# Nanobody substitutions at the surface of a phage tail assembly protein

The surface covered by the starting nanobody (VHH) is largely helical, mixing leucines and methionines with polar serines, threonines and glutamines. It belongs to a phage tail assembly protein from Alteromonadales, possibly one domain of it. Structures and outcomes alike are computed, with nothing measured in a laboratory.

Target: MNQKNTSLITMVRAAVELDYPIKRGDKEIKTIELRKPRAGEMRGLSLTDVLQMEFNALNRLLPRITNPALTEAEIMNLDPADLLQIGSEVTSFLLSKKMRGEMNEDVYQSS

Starting nanobody: EVQLVESGGGVVQPGGSLRLSCVASRIPIRFSVIAWYRQTPGNQRDWLATILLLGTTYYADSVKGRFTVSRDNAKNTVYLQMNSLRPEDTALYYCRDLIHNYWGQGTLVTVSS

Computed backbone of the complex, before any changes:
Amino acid sequence: MNQKNTSLITMVRAAVELDYPIKRGDKEIKTIELRKPRAGEMRGLSLTDVLQMEFNALNRLLPRITNPALTEAEIMNLDPADLLQIGSEVTSFLLSKKMRGEMNEDVYQSS
Amino acid sequence: EVQLVESGGGVVQPGGSLRLSCVASRIPIRFSVIAWYRQTPGNQRDWLATILLLGTTYYADSVKGRFTVSRDNAKNTVYLQMNSLRPEDTALYYCRDLIHNYWGQGTLVTVSS
Repeated sequence: MNQKNTSLITMVRAAVELDYPIKRGDKEIKTIELRKPRAGEMRGLSLTDVLQMEFNALNRLLPRITNPALTEAEIMNLDPADLLQIGSEVTSFLLSKKMRGEMNEDVYQSS
Repeated sequence: EVQLVESGGGVVQPGGSLRLSCVASRIPIRFSVIAWYRQTPGNQRDWLATILLLGTTYYADSVKGRFTVSRDNAKNTVYLQMNSLRPEDTALYYCRDLIHNYWGQGTLVTVSS
């Protein structure tokens, strides 16, 4: 994988290592990759519901943005701590840099 | 650069109460997700409670009804109010910022006669 291409997309992707891996038969899913939702993937969902981690909102959103894609049953059975970590990464994708405190846009451009 | 500093730990008798504080620097706490954990020697850390961006809270079953998480945006602080404390609540308590992936240093709570 080209590091330049990876660095361009890492701001819209995150990996979550699960405290309680998901079992699929003899296999375990230990890490979930998330990506920033596109507008179509937010259809039928409110930003407020997602930011409050309303279960119905997450249960509809996560299958669309996880790799491997999680089923609704698997999401229902996540440990609450893992679900909240996943939801926090989604929240992070939806915050602006100003809201996160990571950038002051006034420092160099306004002078 | 983000720092979280816990305080308010100490020694308390069973049935007593403590309020822990988690003070953030260099980030506005109102735009973060803060969780509380605790750890006893020889064990993994346990999740206790989380307060979300918009103020919704979630609790582990083991502390539900006894612990309350709250936030004061003006003081850039999240609190953990611990009531009806038991000896098994003795632990090192941490806050964690789930948006910035920062942990505090921890504050020790001892519940003993």

Numbering is sequential along each chain, rather than by an antibody scheme. Each variant is built from and compared with the incumbent, the best design so far. Substitutions are always in the binder.

Initially, the binder's CDR1 touches target M99, CDR2 covers target L51 to M53, and CDR3 lies along target Q85 to S92. Framework W47 rests on target P80, A81 and L84.

## I27->G + L98->M

Relative to the incumbent, I27->G + L98->M makes the predicted interaction weaker. I27 in CDR1 only grazes target R100, whereas L98 in CDR3 sits against target Q85 and S88. Both replacements add flexibility, but the variant has no reliable pose from which to apportion blame.

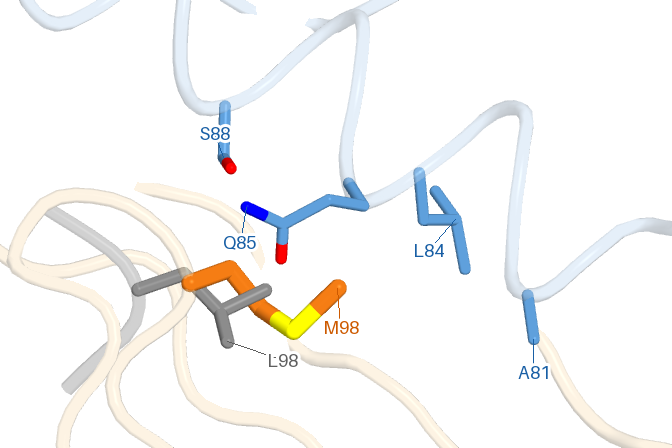
L98->M beside target A81, L84, Q85 and S88, with the old side chain gray, the new orange and target residues blue. Each close-up shows one of several predicted models, with close polar atoms joined by dashes; the text goes by what most predictions agree on, which may be fewer bonds.

## I27->G

Predicted binding with I27->G alone worsens. The pose is again uncertain. Losing a marginal contact with target R100 explains little, although glycine may loosen CDR1 in this background.

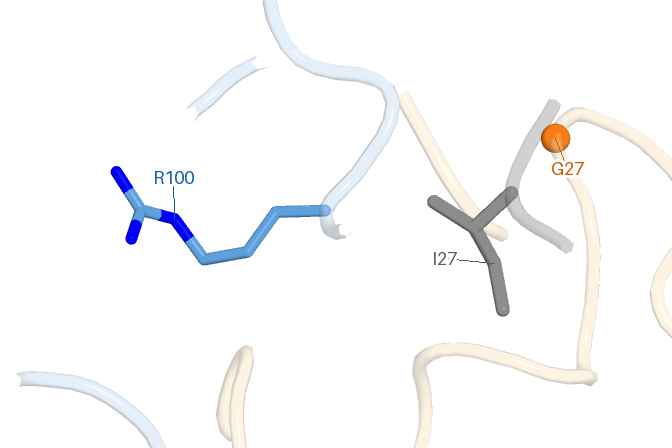
I27->G near target R100, laid onto the earlier pose.

## I27->G + T50->I

If I27->G + T50->I is tested, it is expected to come out behind the incumbent. T50 in CDR2 just reaches target L84, a plausible partner for isoleucine. No dependable pose emerges, however, and the accompanying glycine obscures the isoleucine's own effect.

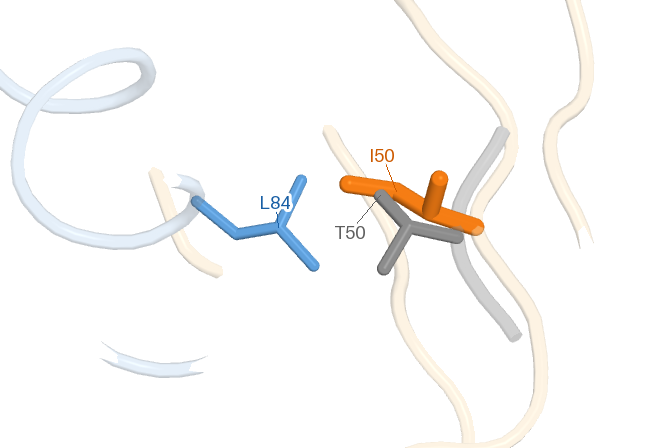
T50->I beside target L84.

## F31->L + L54->Y + T56->M + N101->T

Relative to the incumbent, F31->L + L54->Y + T56->M + N101->T weakens the modelled interaction. F31 lies on target M99, L54 and more faintly T56 meet target Q52, and N101 has no consistent partner. Larger CDR2 side chains might crowd Q52, but the unresolved pose leaves this open.

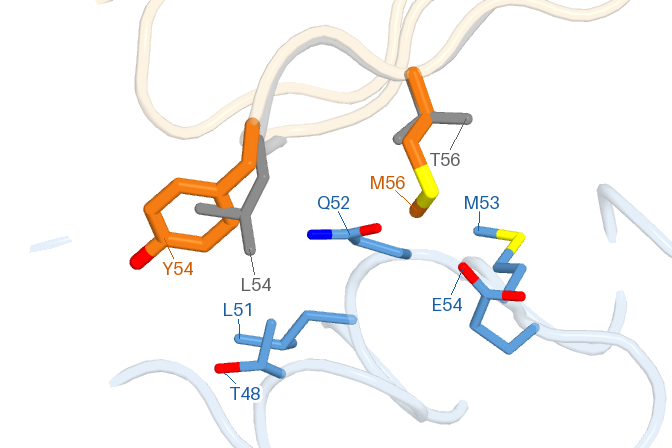
L54->Y + T56->M near target T48 and L51 to E54, laid onto the earlier pose.

## F31->L

Computed binding with F31->L alone worsens. Leucine remains hydrophobic but lacks the broad ring that rests on target M99. That contact may help hold the starting arrangement, since the variant cannot be placed with confidence.

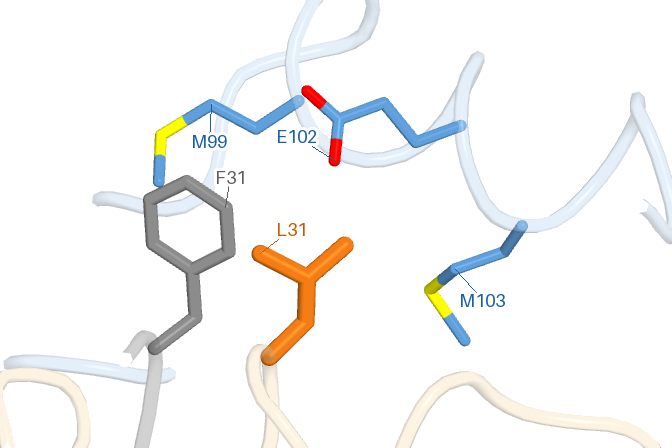
F31->L beside target M99, E102 and M103.

## F31->S + L53->G

If F31->S + L53->G is tested, it is predicted to trail the incumbent. The pair removes hydrophobic side chains from target M99 and L51, respectively. No clear pose remains, plausibly because serine and glycine offer so little surface to bury.

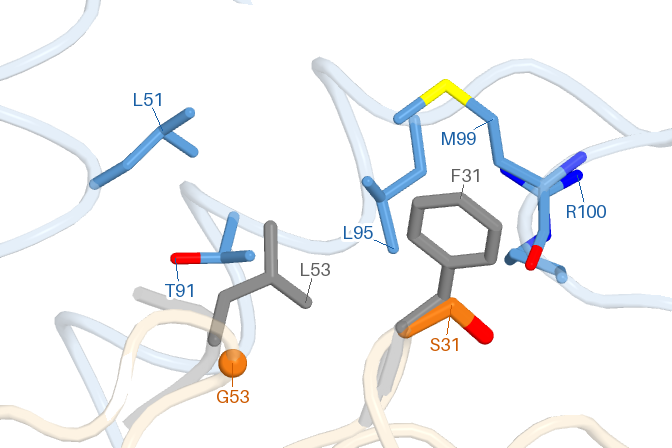
F31->S + L53->G near target L51, T91, L95, M99 and R100, laid onto the earlier pose.

## F31->L + V33->Q

Relative to the incumbent, F31->L + V33->Q makes the predicted interaction stronger. In CDR1, V33 only brushes target M53 and S88, whereas the longer, polar Q33 hydrogen-bonds to S88. The pose shifts, placing L31 on target M103. Binder L53 leaves target L51, and binder H100 loses its hydrogen bond to the backbone of target R100.

Because F31->L alone is unfavorable, the glutamine appears decisive, though it may need the leucine beside it. Both are carried forward.

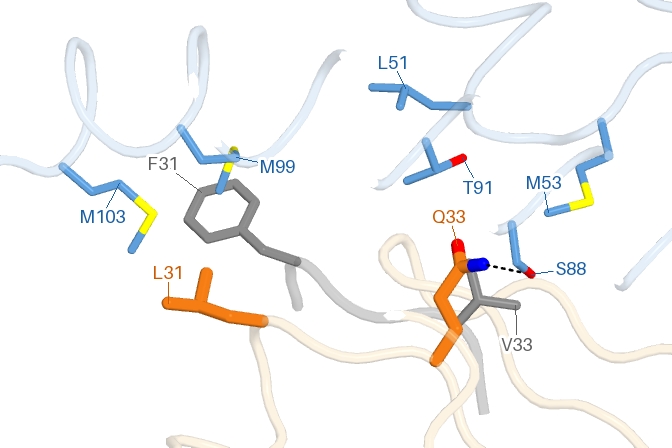
F31->L + V33->Q among target L51, M53, S88, T91, M99 and M103.

## I99->L

Modelled binding with I99->L worsens. In CDR3, I99 packs against target T91 and S92. Leucine meets target S88 and T91 and forms a backbone hydrogen bond to S92. These apparently reasonable contacts do not explain the loss.

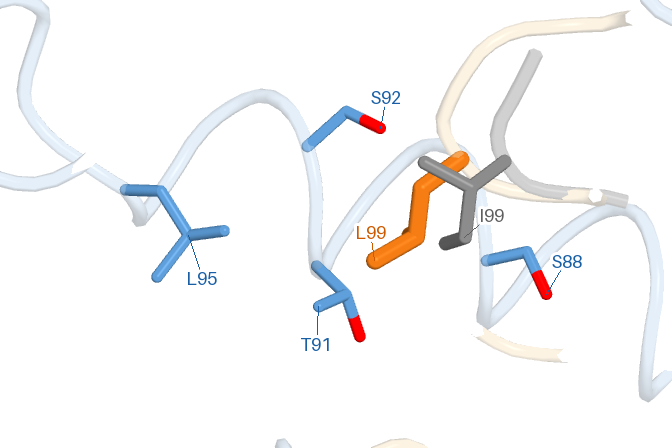
I99->L beside target S88, T91, S92 and L95.

## L31->K

If L31->K is tested, it is expected to fall far behind the incumbent. Lysine puts a charge where leucine contacts target M103, and no reliable pose is found. The methionine probably needs a nonpolar partner.

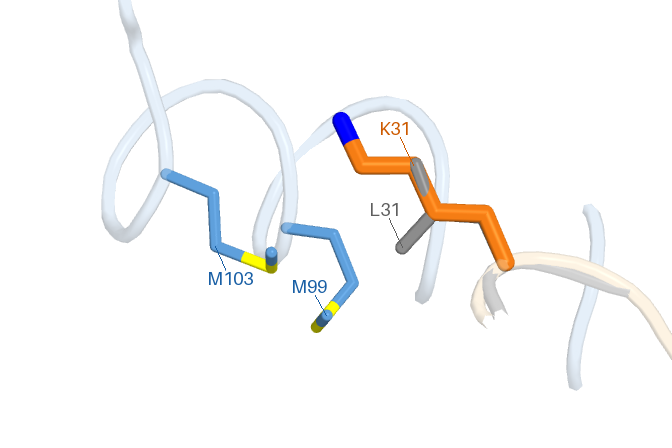
L31->K near target M99 and M103, laid onto the earlier pose.

## L52->V + L53->V + L98->P + N101->D

Relative to the incumbent, L52->V + L53->V + L98->P + N101->D makes the computed interaction much weaker. The valines shorten side chains that reach target Q52, M53 and L95, and proline constrains the backbone beside target S88. Binder N101 hydrogen-bonds to target E89, which an aspartate could repel. Without a credible pose, these liabilities cannot be separated.

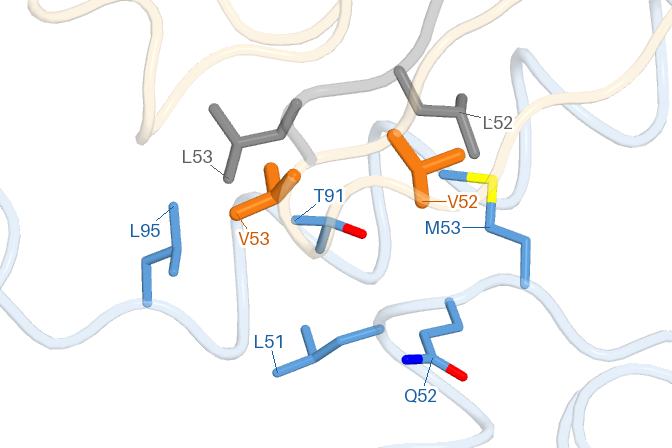
L52->V + L53->V near target L51, Q52, M53, T91 and L95.

## R96->V + I99->V

Predicted binding with R96->V + I99->V worsens sharply, and the pose becomes uncertain. R96 in CDR3 only skims target Q85, while I99 covers target T91 and S92. Valine may be too short at position 99, or the arginine may support the loop.

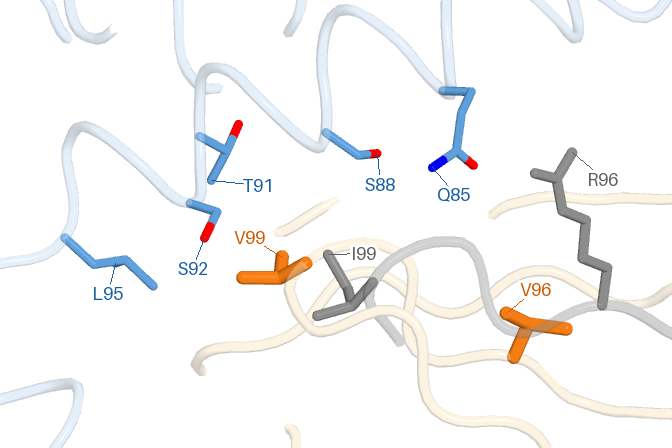
R96->V + I99->V near target Q85, S88, T91, S92 and L95.

## T50->I

If T50->I is tested alone, it is predicted to come out ahead of the incumbent. Isoleucine keeps threonine's branching but replaces the hydroxyl with hydrocarbon, turning a faint contact with target L84 into hydrophobic packing. Binder Y58 leaves L84, while binder R30 gains a salt bridge to target E102 and Q33 gains contact with target T91.

The substitution is retained. Its earlier loss, alongside I27->G and in the starting background, evidently says little about isoleucine itself.

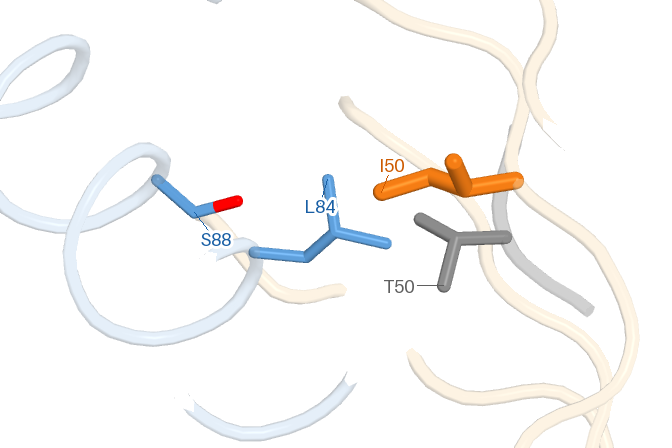
T50->I beside target L84 and S88.

## L31->K + Q33->V + I50->T + L53->I

Relative to the incumbent, L31->K + Q33->V + I50->T + L53->I greatly weakens the predicted interaction. The binder adopts a different pose. Position 31 leaves target M99, E102 and M103 and scarcely reaches target Q52. V33 lies on target L95, without the hydrogen bond to S88. Position 50 moves from target L84 to M99, and position 53 from target T91 to Q52 and M53. Removing several anchors together probably accounts for the rearrangement.

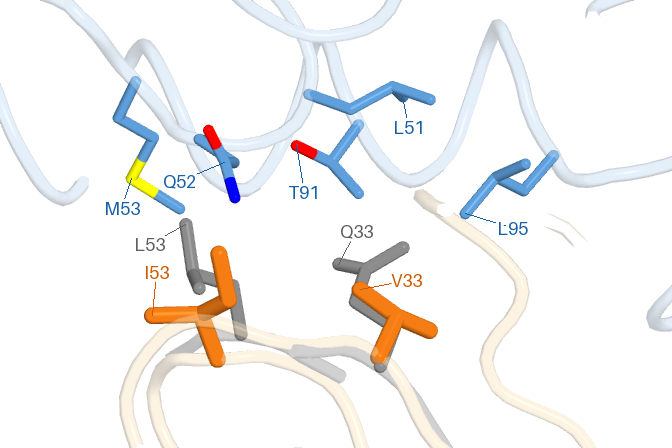
Q33->V + L53->I near target L51, Q52, M53, T91 and L95, with the old binder laid onto the new pose.

## L31->Y + L98->I

Computed binding with L31->Y + L98->I worsens considerably. Tyrosine keeps target M99 and M103 but loses E102, and I98 still meets target S88. Binder I99 trades target T91 for L95, L53 also leaves T91, and W47 leaves target P80. Either the bulky ring or the altered branching could be unseating these neighbors.

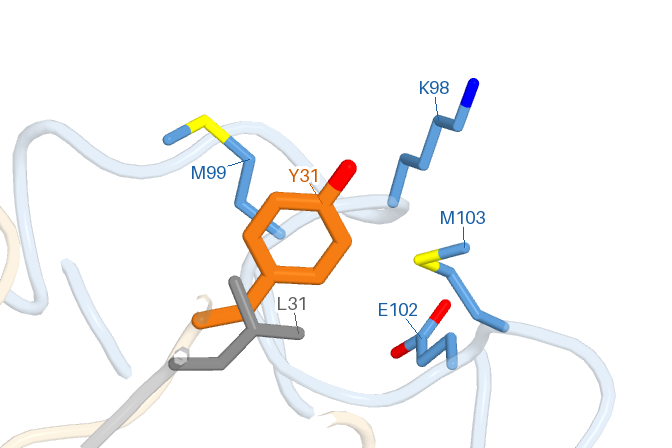
L31->Y beside target K98, M99, E102 and M103.

## L52->F + L53->I

If L52->F + L53->I is tested, it is expected to finish well behind the incumbent. L52 fits against target Q52 and M53, and L53 against target T91. Both replacements are hydrophobic, yet no convincing pose results, suggesting that shape matters in this part of CDR2.

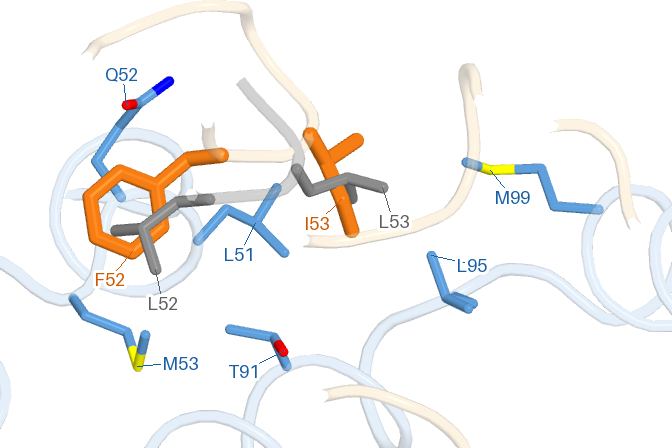
L52->F + L53->I near target L51, Q52, M53, T91, L95 and M99.

## I50->S + L98->Y

Relative to the incumbent, I50->S + L98->Y makes the modelled interaction far weaker. Serine removes the hydrocarbon that covers target L84, and tyrosine brings a large ring to target S88. Either a gap or crowding could explain the poorly defined pose.

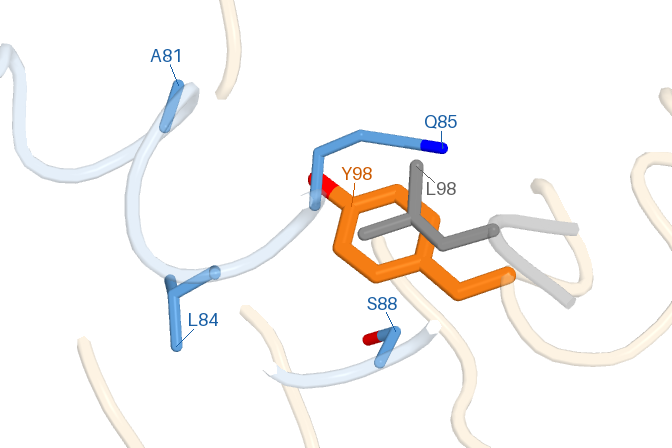
L98->Y beside target A81, L84, Q85 and S88.

## L31->K + Q33->I + L53->I + L98->I

Predicted binding with L31->K + Q33->I + L53->I + L98->I worsens greatly, leaving no trustworthy pose. Lysine again replaces the leucine on the target's methionines, and I33 cannot reproduce the side-chain hydrogen bond to target S88. These likely costs mask any effect of the changed branching beside target T91 and S88.

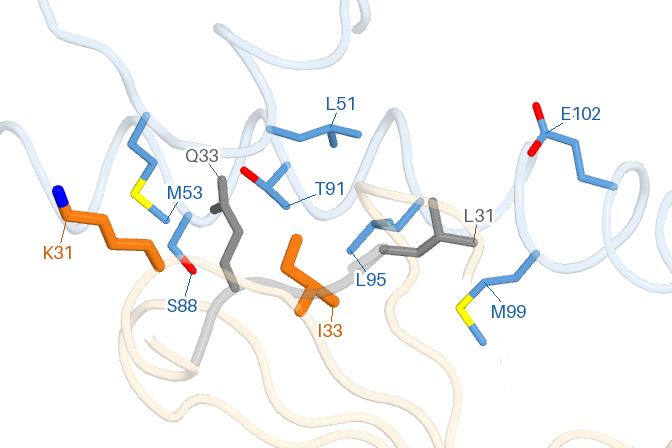
L31->K + Q33->I near target L51, M53, S88, T91, L95, M99 and E102.

## I27->G + Y58->K + L98->M + I99->L

If I27->G + Y58->K + L98->M + I99->L is tested, it is predicted to surpass the incumbent. M98 reaches target Q85 as well as S88, and L99 adds target M103 to the contacts with S88, T91 and S92. G27 lightly approaches target M103 and V107, where I27 has no stable contact. In CDR2, K58 gives up the tyrosine's hydrogen bond to the backbone of target Q52 and only grazes target Q52, M53 and L84. Binder W47 loses target P80.

Broader CDR3 packing may outweigh the losses, but no single substitution can be credited. Three of the four appear in earlier losing variants, so context probably matters. All four are kept.

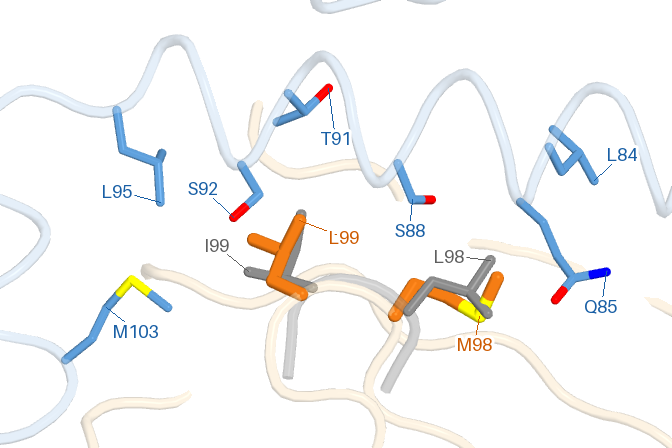
L98->M + I99->L beside target L84, Q85, S88, T91, S92, L95 and M103.

## What the target asks of a binder

The best design carries I27->G + F31->L + V33->Q + T50->I + Y58->K + L98->M + I99->L. Its interface is confidently modelled, and its predicted binding is far better than that of the start.

Best design: EVQLVESGGGVVQPGGSLRLSCVASRGPIRLSQIAWYRQTPGNQRDWLAIILLLGTTKYADSVKGRFTVSRDNAKNTVYLQMNSLRPEDTALYYCRDMLHNYWGQGTLVTVSS

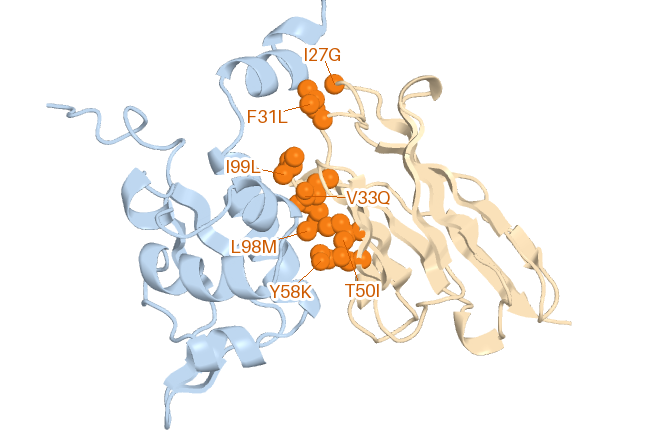
The final complex, with the target pale blue, the binder pale orange and side chains that differ from the start as orange spheres.

The predictions favor hydrophobic packing around a few polar anchors. Target L84 suits isoleucine at binder position 50, the only gain isolated to one substitution, alongside W47. Target S88 favors a hydrogen-bonding glutamine at position 33. With that in place, leucine at position 31 suits target M103, and binder R30 pairs with target E102.

In CDR2, leucines 52, 53 and 54 cover target Q52 and M53, T91, and L51, respectively. In CDR3, medium-sized nonpolar residues at 98 and 99 follow the target helix from Q85 to S92, with L99 and H100 reaching target M103. Framework Q44 adds a hydrogen bond to target Y20.

The predictions argue most clearly against lysine at binder position 31. Less certainly, because the evidence comes from combinations, they disfavor nonpolar residues in place of Q33, small polar residues at 50, reshaping L52 and L53, and proline or tyrosine at 98. I27->G, F31->L and I99->L each lose alone yet appear in the best design, so they are favored only in combination.